# Designing a nanobody against a Gp49-like protein

The target was a Gp49-like PF05973 family protein from Bacteroidales.

Target sequence: MDEQIREIFYSEDYESFYSMLNVRQQEKYDYVEHIIKTQRIVNSKFIKKIEGSEFYEARISVGSDEYRTIVFAINASNFVDCSQVLFLNSFLKKDKKQYKKEVRKAEKLIEKYLED

Starting nanobody, numbered sequentially along the chain: QVQLQESGGGLVMTGGSLRLSCAVSGRVDEVRAYAWFRQAPGKEREFVSGMNLFSGSTYSADSVKDRFTISRDKTKNTVYLQMNSLKPEDTAVYYCAANRFGIREGDFGVSAFFYWGQGTQVTVSS

Here is the predicted structure of the unmutated complex.
């Protein structure tokens, strides 16, 4: 088994979305989570910086559907160096307006979690 | 903030049983995971058993699987560790821990928890 180099924490919003997925969808999510847990440098088809923010998007493809999870690197300024990440919210990608809404939602979630 | 206070430790004979309690106060509604850890003299703190509050799933270290059970009384805001068939190697200080994030099997490490109790000593004699 690949050695785990990152711990993933899950917001309630993420867990709620994940729980409504079917088995095939969950298997694809689990695969991307495994990649994030085990690879120092993650291919951009799985993880990518969101321009203009401190977040990353995890990218999950299920057939023709493209899902996104907003991810925050907790203990480093960049994804390569971090060992702890937080999965904030997840959604089926539709359009730019929805995407911006999800990023703003993530901003509110992170403020709640990091303020202690 | 979340405060944790362990109790129920003590001296017990090999083969005996003990139930540890962890009283939880403060922002209890924000907690999403609980765990028990233990630390024997000269050793690093190690995971014993944990619970994800969203899924209700529980997990235990292989060394205590089938002997130790984590549980929770929601009305009392208390987390328990039932320890059966105790062995001398179970002697340690036991710590209750909590986190505001969900944690899945395989990720229950010391670094995953932000709130800790003071610990309660369990001593198993032969």
């Amino acid at each position: 088994m690949d050695e785990q180099i990152r711990e993933i924490f899950y917001s309630e919003d993420y867990e709620s979305f994940y729980s409504m997925l079917n088995v095939r969808q969950q298997e694809k999510y689990d695969y991307v989570e495994h990649i994030i847990k085990t690879q120092r440098i993650v291919n951009s088809k799985f993880i990518k910086k969101i321009e203009g923010s401190e977040f990353y998007e995890a990218r999950i493809s299920v057939g023709s559907d493209e899902y996104r999870t907003i991810v925050f690197a907790i203990n480093a300024s960049n994804f390569v160096d971090c060992s702890q990440v937080l999965f904030l919210n997840s959604f089926l990608k539709k359009d730019k307006k929805q995407y911006k809404k999800e990023v703003r939602k993530a901003e509110k979630l992170i403020e709640k979690y990091l303020e202690d | 903030q979340v405060q944790l206070q362990e109790s129920g430790g003590g001296l017990v004979m090999t083969g005996g049983s003990l139930r540890l309690s962890c009283a939880v106060s403060g922002r209890v509604d924000e907690v999403r995971a609980y765990a028990w850890f233990r630390q024997a003299p000269g050793k690093e703190r190690e995971f014993v058993s944990g619970m994800n509050l969203f899924s209700g799933s529980t997990y235990s270290a292989d060394s205590v699987k089938d002997r130790f059970t984590i549980s929770r009384d929601k009305t009392k805001n208390t987390v328990y560790l039932q320890m059966n068939s105790l062995k001398p190697e179970d002697t340690a200080v036991y710590y209750c821990a909590a986190n505001r994030f969900g944690i899945r099997e395989g990720d229950f490490g010391v670094s995953a928890f932000f709130y800790w109790g003071q610990g309660t000593q369990v001593t198993v004699s032969s």

All structures and effects described here were computed predictions, and no binding was measured.

## F101→L

The F101→L mutant, altered in the binder's CDR3, was predicted to bind better than the starting design. Leucine packed against the same hydrophobic patch as phenylalanine, the target's F9, L86 and Y113. Elsewhere, binder I103 gained packing on target F9, and binder Y115 a hydrogen bond to target D116. The smaller side chain may have let its neighbours settle closer. This mutant became the baseline.

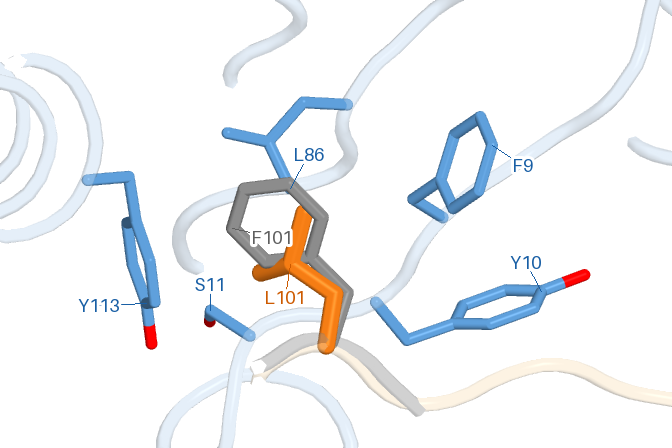
F101→L, with the old side chain in gray, the new one in orange, and target F9, L86 and Y113 in blue. Only one of the repeated predictions is pictured each time, with dashes for its possible hydrogen bonds; a bond that most other predictions lack is treated as absent in the text.

## F54→R and G109→T

Comparing F54→R plus G109→T with the baseline, modelled binding favored the mutant. In CDR2, phenylalanine had lain against target helix residues E12, E15, S16 and S19, whereas arginine packed only on E15. In CDR3, threonine hydrogen-bonded to target E7, which glycine had merely grazed. Both replacements plausibly suited these acidic surfaces, but neither could be credited alone. Both were carried forward.

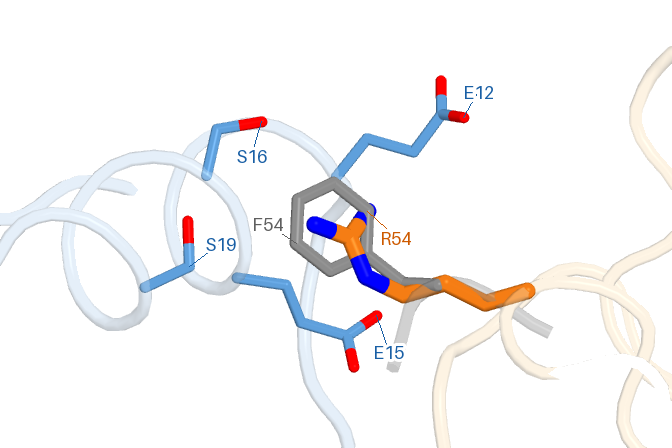
F54→R beside target E12, E15, S16 and S19.

## R100→L

With R100→L in CDR3, predicted affinity worsened. Arginine had hydrogen-bonded to the backbone of target K112; leucine could not, and only brushed target Y113. Binder Y115 also lost its bond to target D116. New contacts formed elsewhere but apparently did not compensate, and arginine stayed.

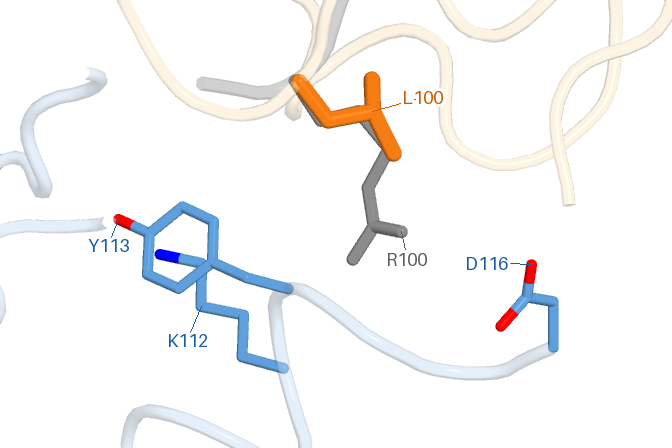
R100→L near target K112, Y113 and D116.

## R104→H and Y115→R

As a result of R104→H and Y115→R, both in CDR3, expected affinity fell sharply. The mutant could not be placed reliably on the target. Binder R104 had packed on and hydrogen-bonded to target Y10 and formed a salt bridge with E33, despite the like charge of nearby K37. Binder Y115 had packed on and bonded to target D116. Either loss could have mattered, and neither replacement was kept.

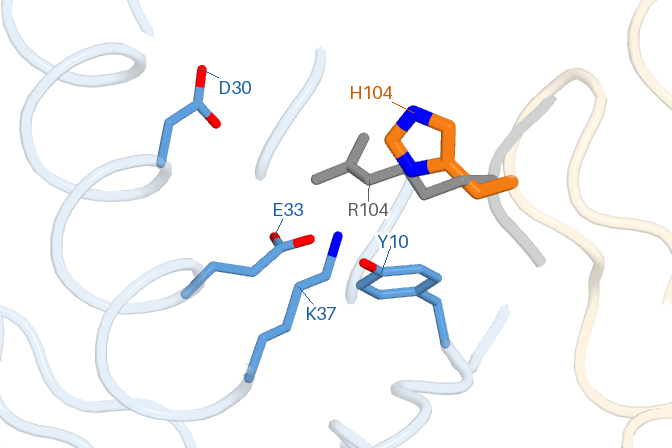
R104→H, laid onto the baseline pose, with target Y10, E33 and K37.

## N99→S

N99→S pushed predicted binding steeply downward, leaving no dependable model of the complex. This CDR3 asparagine had made only glancing contact with target F9, so its contacts did not explain the result. It may have supported the loop's shape, and it was retained.

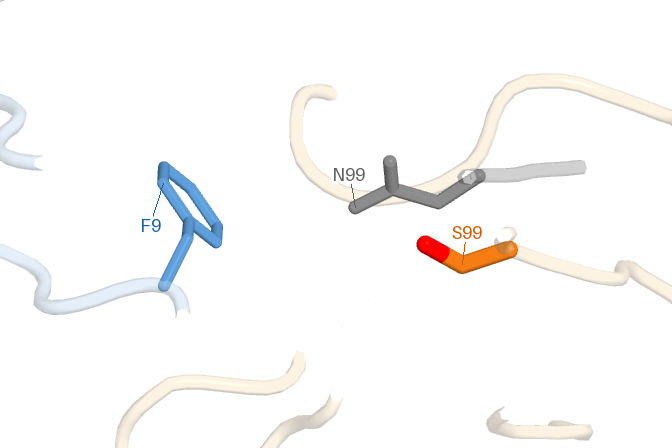
N99→S near target F9.

## G102→P

The G102→P mutant lost a great deal of predicted affinity. The backbone of this CDR3 glycine had hydrogen-bonded to the backbone of Y10, in a target strand. Proline lost that bond and only skimmed target Y10, E12 and Y113. Its ring removes the backbone NH and restricts the chain's angles, either of which could have spoiled the pairing. The baseline stood.

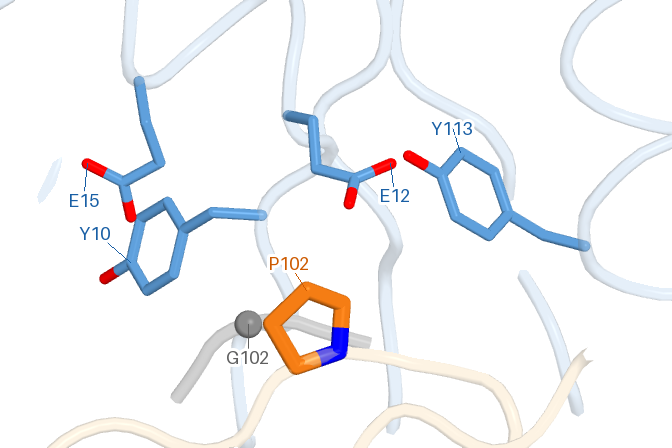
G102→P with target Y10, E12 and Y113.

## G102→Y

Against the target, the G102→Y mutant was predicted to outperform the baseline. Tyrosine preserved the backbone bond to target Y10, packed on Y10, S11, E12 and E15, and hydrogen-bonded to E12. The salt bridges shifted too: binder R32 moved from target E15 to E12, binder R54 also engaged E12, and binder R104 reached E15.

The position evidently had room for a large side chain, probably provided that the backbone could still pair. This mutant became the baseline.

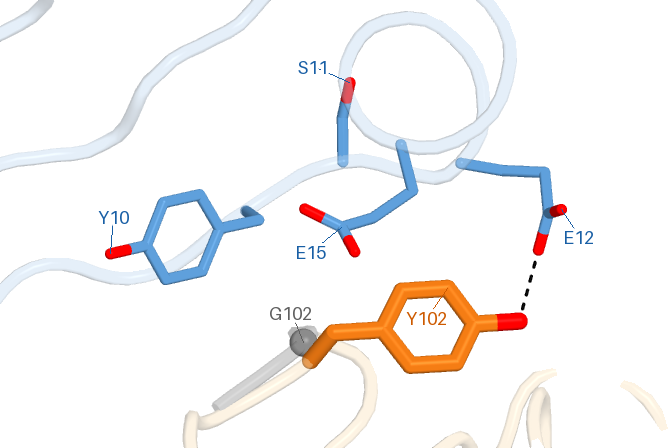
G102→Y with target Y10, S11, E12 and E15.

## R104→Y

Between R104→Y and the baseline, the advantage in computed binding went to the baseline by a wide margin. The binder's arginine had packed on target Y10 and formed a salt bridge with E15. Tyrosine made only faint contact with target I8, Y10, E33 and K37. The site seemed to need a long, positively charged side chain, so arginine remained.

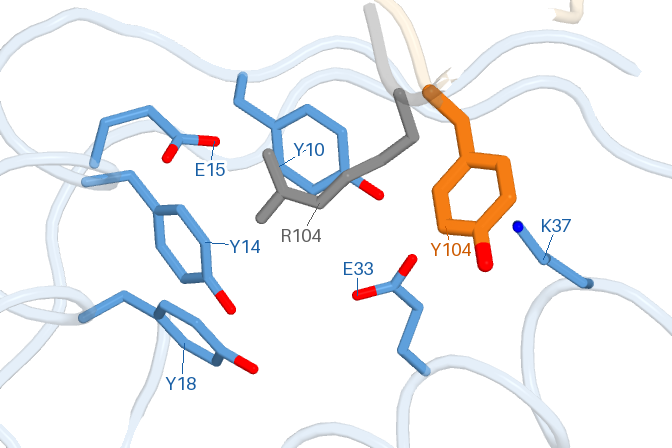
R104→Y among target Y10, E15, E33 and K37.

## R100→S

After R100→S, modelled affinity worsened. Like leucine, serine gave up the hydrogen bond to the backbone of target K112 and scarcely reached Y113. It was probably too short to offer anything in exchange, and it was dropped.

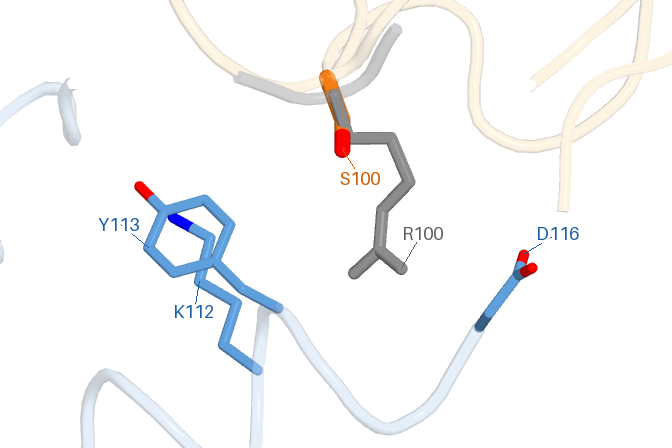
R100→S near target K112, Y113 and D116.

## R54→K

As a result of R54→K, predicted affinity decreased. The binder's arginine had formed a salt bridge with target E12 and packed on E15, whereas lysine only hydrogen-bonded to the E15 backbone. Binder Y102 also lost its packing on target S11. Since the charge was unchanged, arginine's reach and broad guanidinium group probably mattered. Arginine was kept.

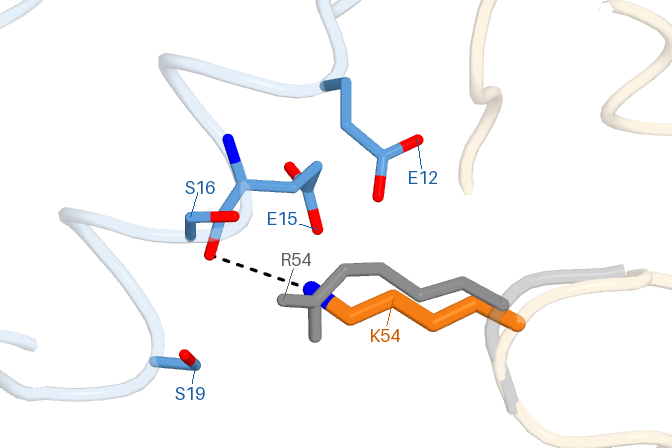
R54→K beside target E12, E15, S16 and S19.

## D107→W

D107→W in CDR3 drove expected binding far downward. Aspartate had formed a salt bridge with K37, in a target helix. Tryptophan packed on target Q4 and E7 instead. Setting a bulky ring against polar residues was apparently a poor exchange for a charge pair, and the baseline stood.

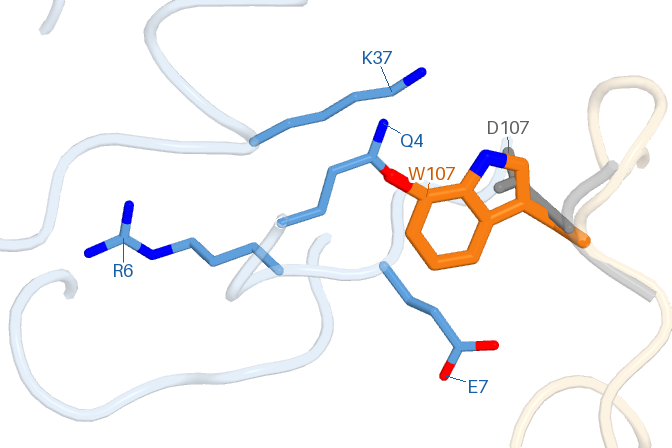
D107→W with target Q4, E7 and K37.

## R100→I

The R100→I mutant roughly kept the baseline's predicted affinity. Isoleucine lost the bond to the backbone of target K112 but packed against Y113, which leucine and serine had hardly reached. That packing may have offset the loss, suggesting that either kind of contact could serve here. With no clear gain, R100 stayed.

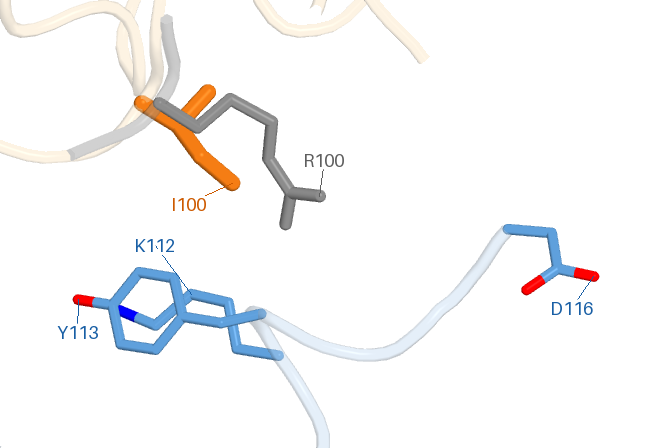
R100→I near target K112, Y113 and D116.

## A112→F

Against the target, the A112→F mutant performed worse than the baseline in the predictions. This CDR3 alanine had packed on target F9, and phenylalanine packed on both F9 and E7. However, three other binder contacts disappeared: Y102 with target S11, D107 with target K37, and T109 with target E7. The larger ring probably displaced the loop, and alanine was retained.

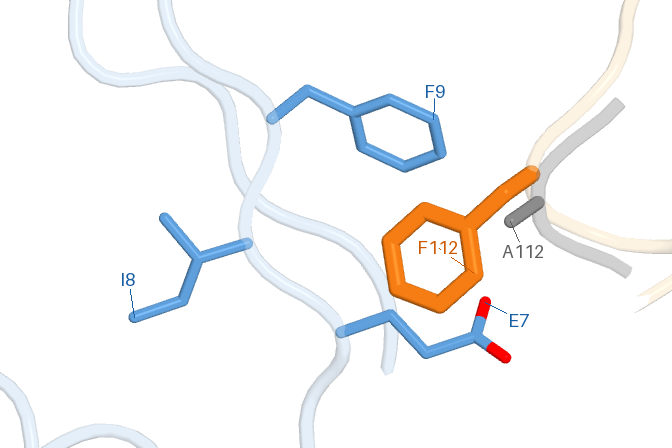
A112→F against target E7, I8 and F9.

## R54→P and Y102→D

For R54→P plus Y102→D, modelled binding strongly favored the baseline, and no trustworthy arrangement of the complex emerged. The pair removed two binder side chains that had engaged target E12 and E15. Proline could have distorted CDR2, and aspartate would have brought negative charge near those glutamates. Their effects could not be separated, and neither was adopted.

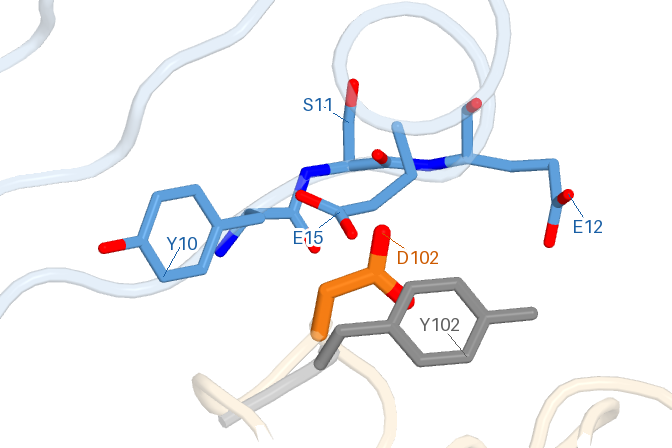
Y102→D, laid onto the baseline pose, with target Y10, S11, E12 and E15.

## L101→D

With L101→D, predicted affinity worsened greatly, and the binder's position on the target became uncertain. Leucine had covered target F9, L86 and Y113. Burying a carboxylate against this hydrophobic patch would cost it its hydration without supplying a countercharge, the likely reason for the drop. The baseline was unchanged.

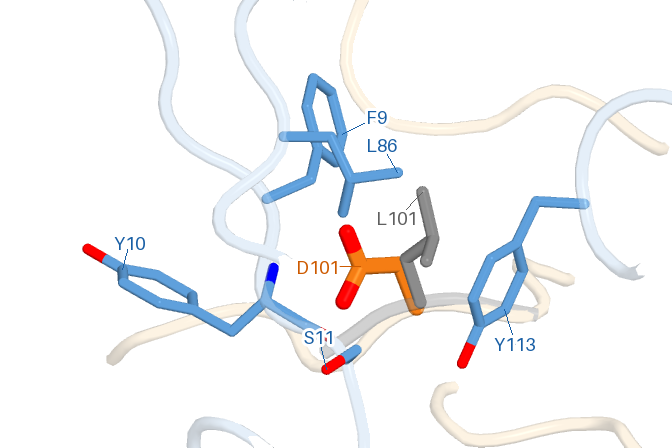
L101→D, laid onto the baseline pose, with target F9, L86 and Y113.

## L101→F

As a result of L101→F, computed affinity increased. Phenylalanine packed on target F9, L86 and Y113 just as leucine had, while binder R27 lost a salt bridge with target E115 and binder R100 lost its bond to the backbone of target K112. These contacts did not explain the gain.

The replacement was kept, reversing the first one. Positions 54, 102 and 109 of the binder had changed in between, so the preferred hydrophobic residue may have depended on its surroundings.

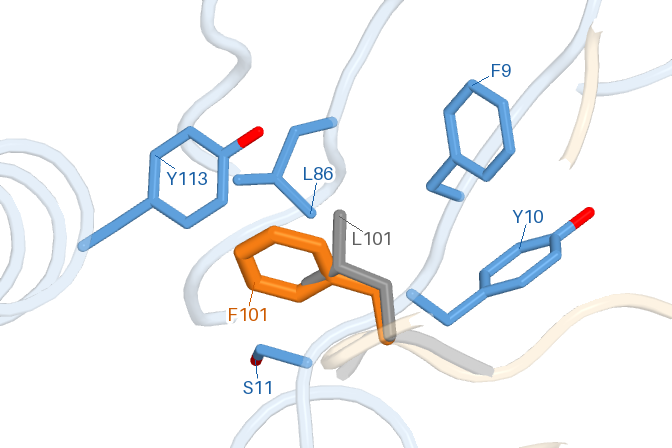
L101→F against target F9, L86 and Y113.

## The resulting design

That last mutant was the best overall and was predicted to bind far better than the starting nanobody, with a confidently modelled interface. Its net replacements were F54→R, G102→Y and G109→T.

Final sequence: QVQLQESGGGLVMTGGSLRLSCAVSGRVDEVRAYAWFRQAPGKEREFVSGMNLRSGSTYSADSVKDRFTISRDKTKNTVYLQMNSLKPEDTAVYYCAANRFYIREGDFTVSAFFYWGQGTQVTVSS

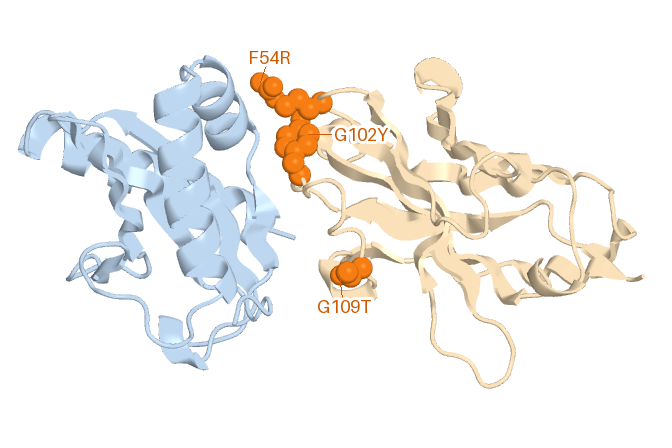
The whole final complex, with the target in pale blue, the binder in pale orange, and side chains that differ from the start as orange spheres.

## What the target wants from a binder

The predictions favored an interface carried mainly by CDR3. Binder position 101 needed a hydrophobic side chain on target F9, L86 and Y113, with phenylalanine preferred in the final setting. Binder I103, A112 and F114 added packing around target F9. Position 102 did best with tyrosine, which kept the backbone pairing with target Y10 while covering the neighbouring surface.

Around this core, the predictions favored complementary charges: binder R54 and R104 facing target E12 and E15, supported by R32, and binder D107 facing target K37. Binder T109 hydrogen-bonded to target E7, although its contribution was never isolated. Position 100 accepted arginine or isoleucine, but did less well with leucine or serine.

The binder changes to avoid, according to the predictions, were aspartate at 101, proline at 102, lysine at 54, and aromatic rings at 104, 107 or 112. N99 was also best left in place, even though it had little direct contact with the target.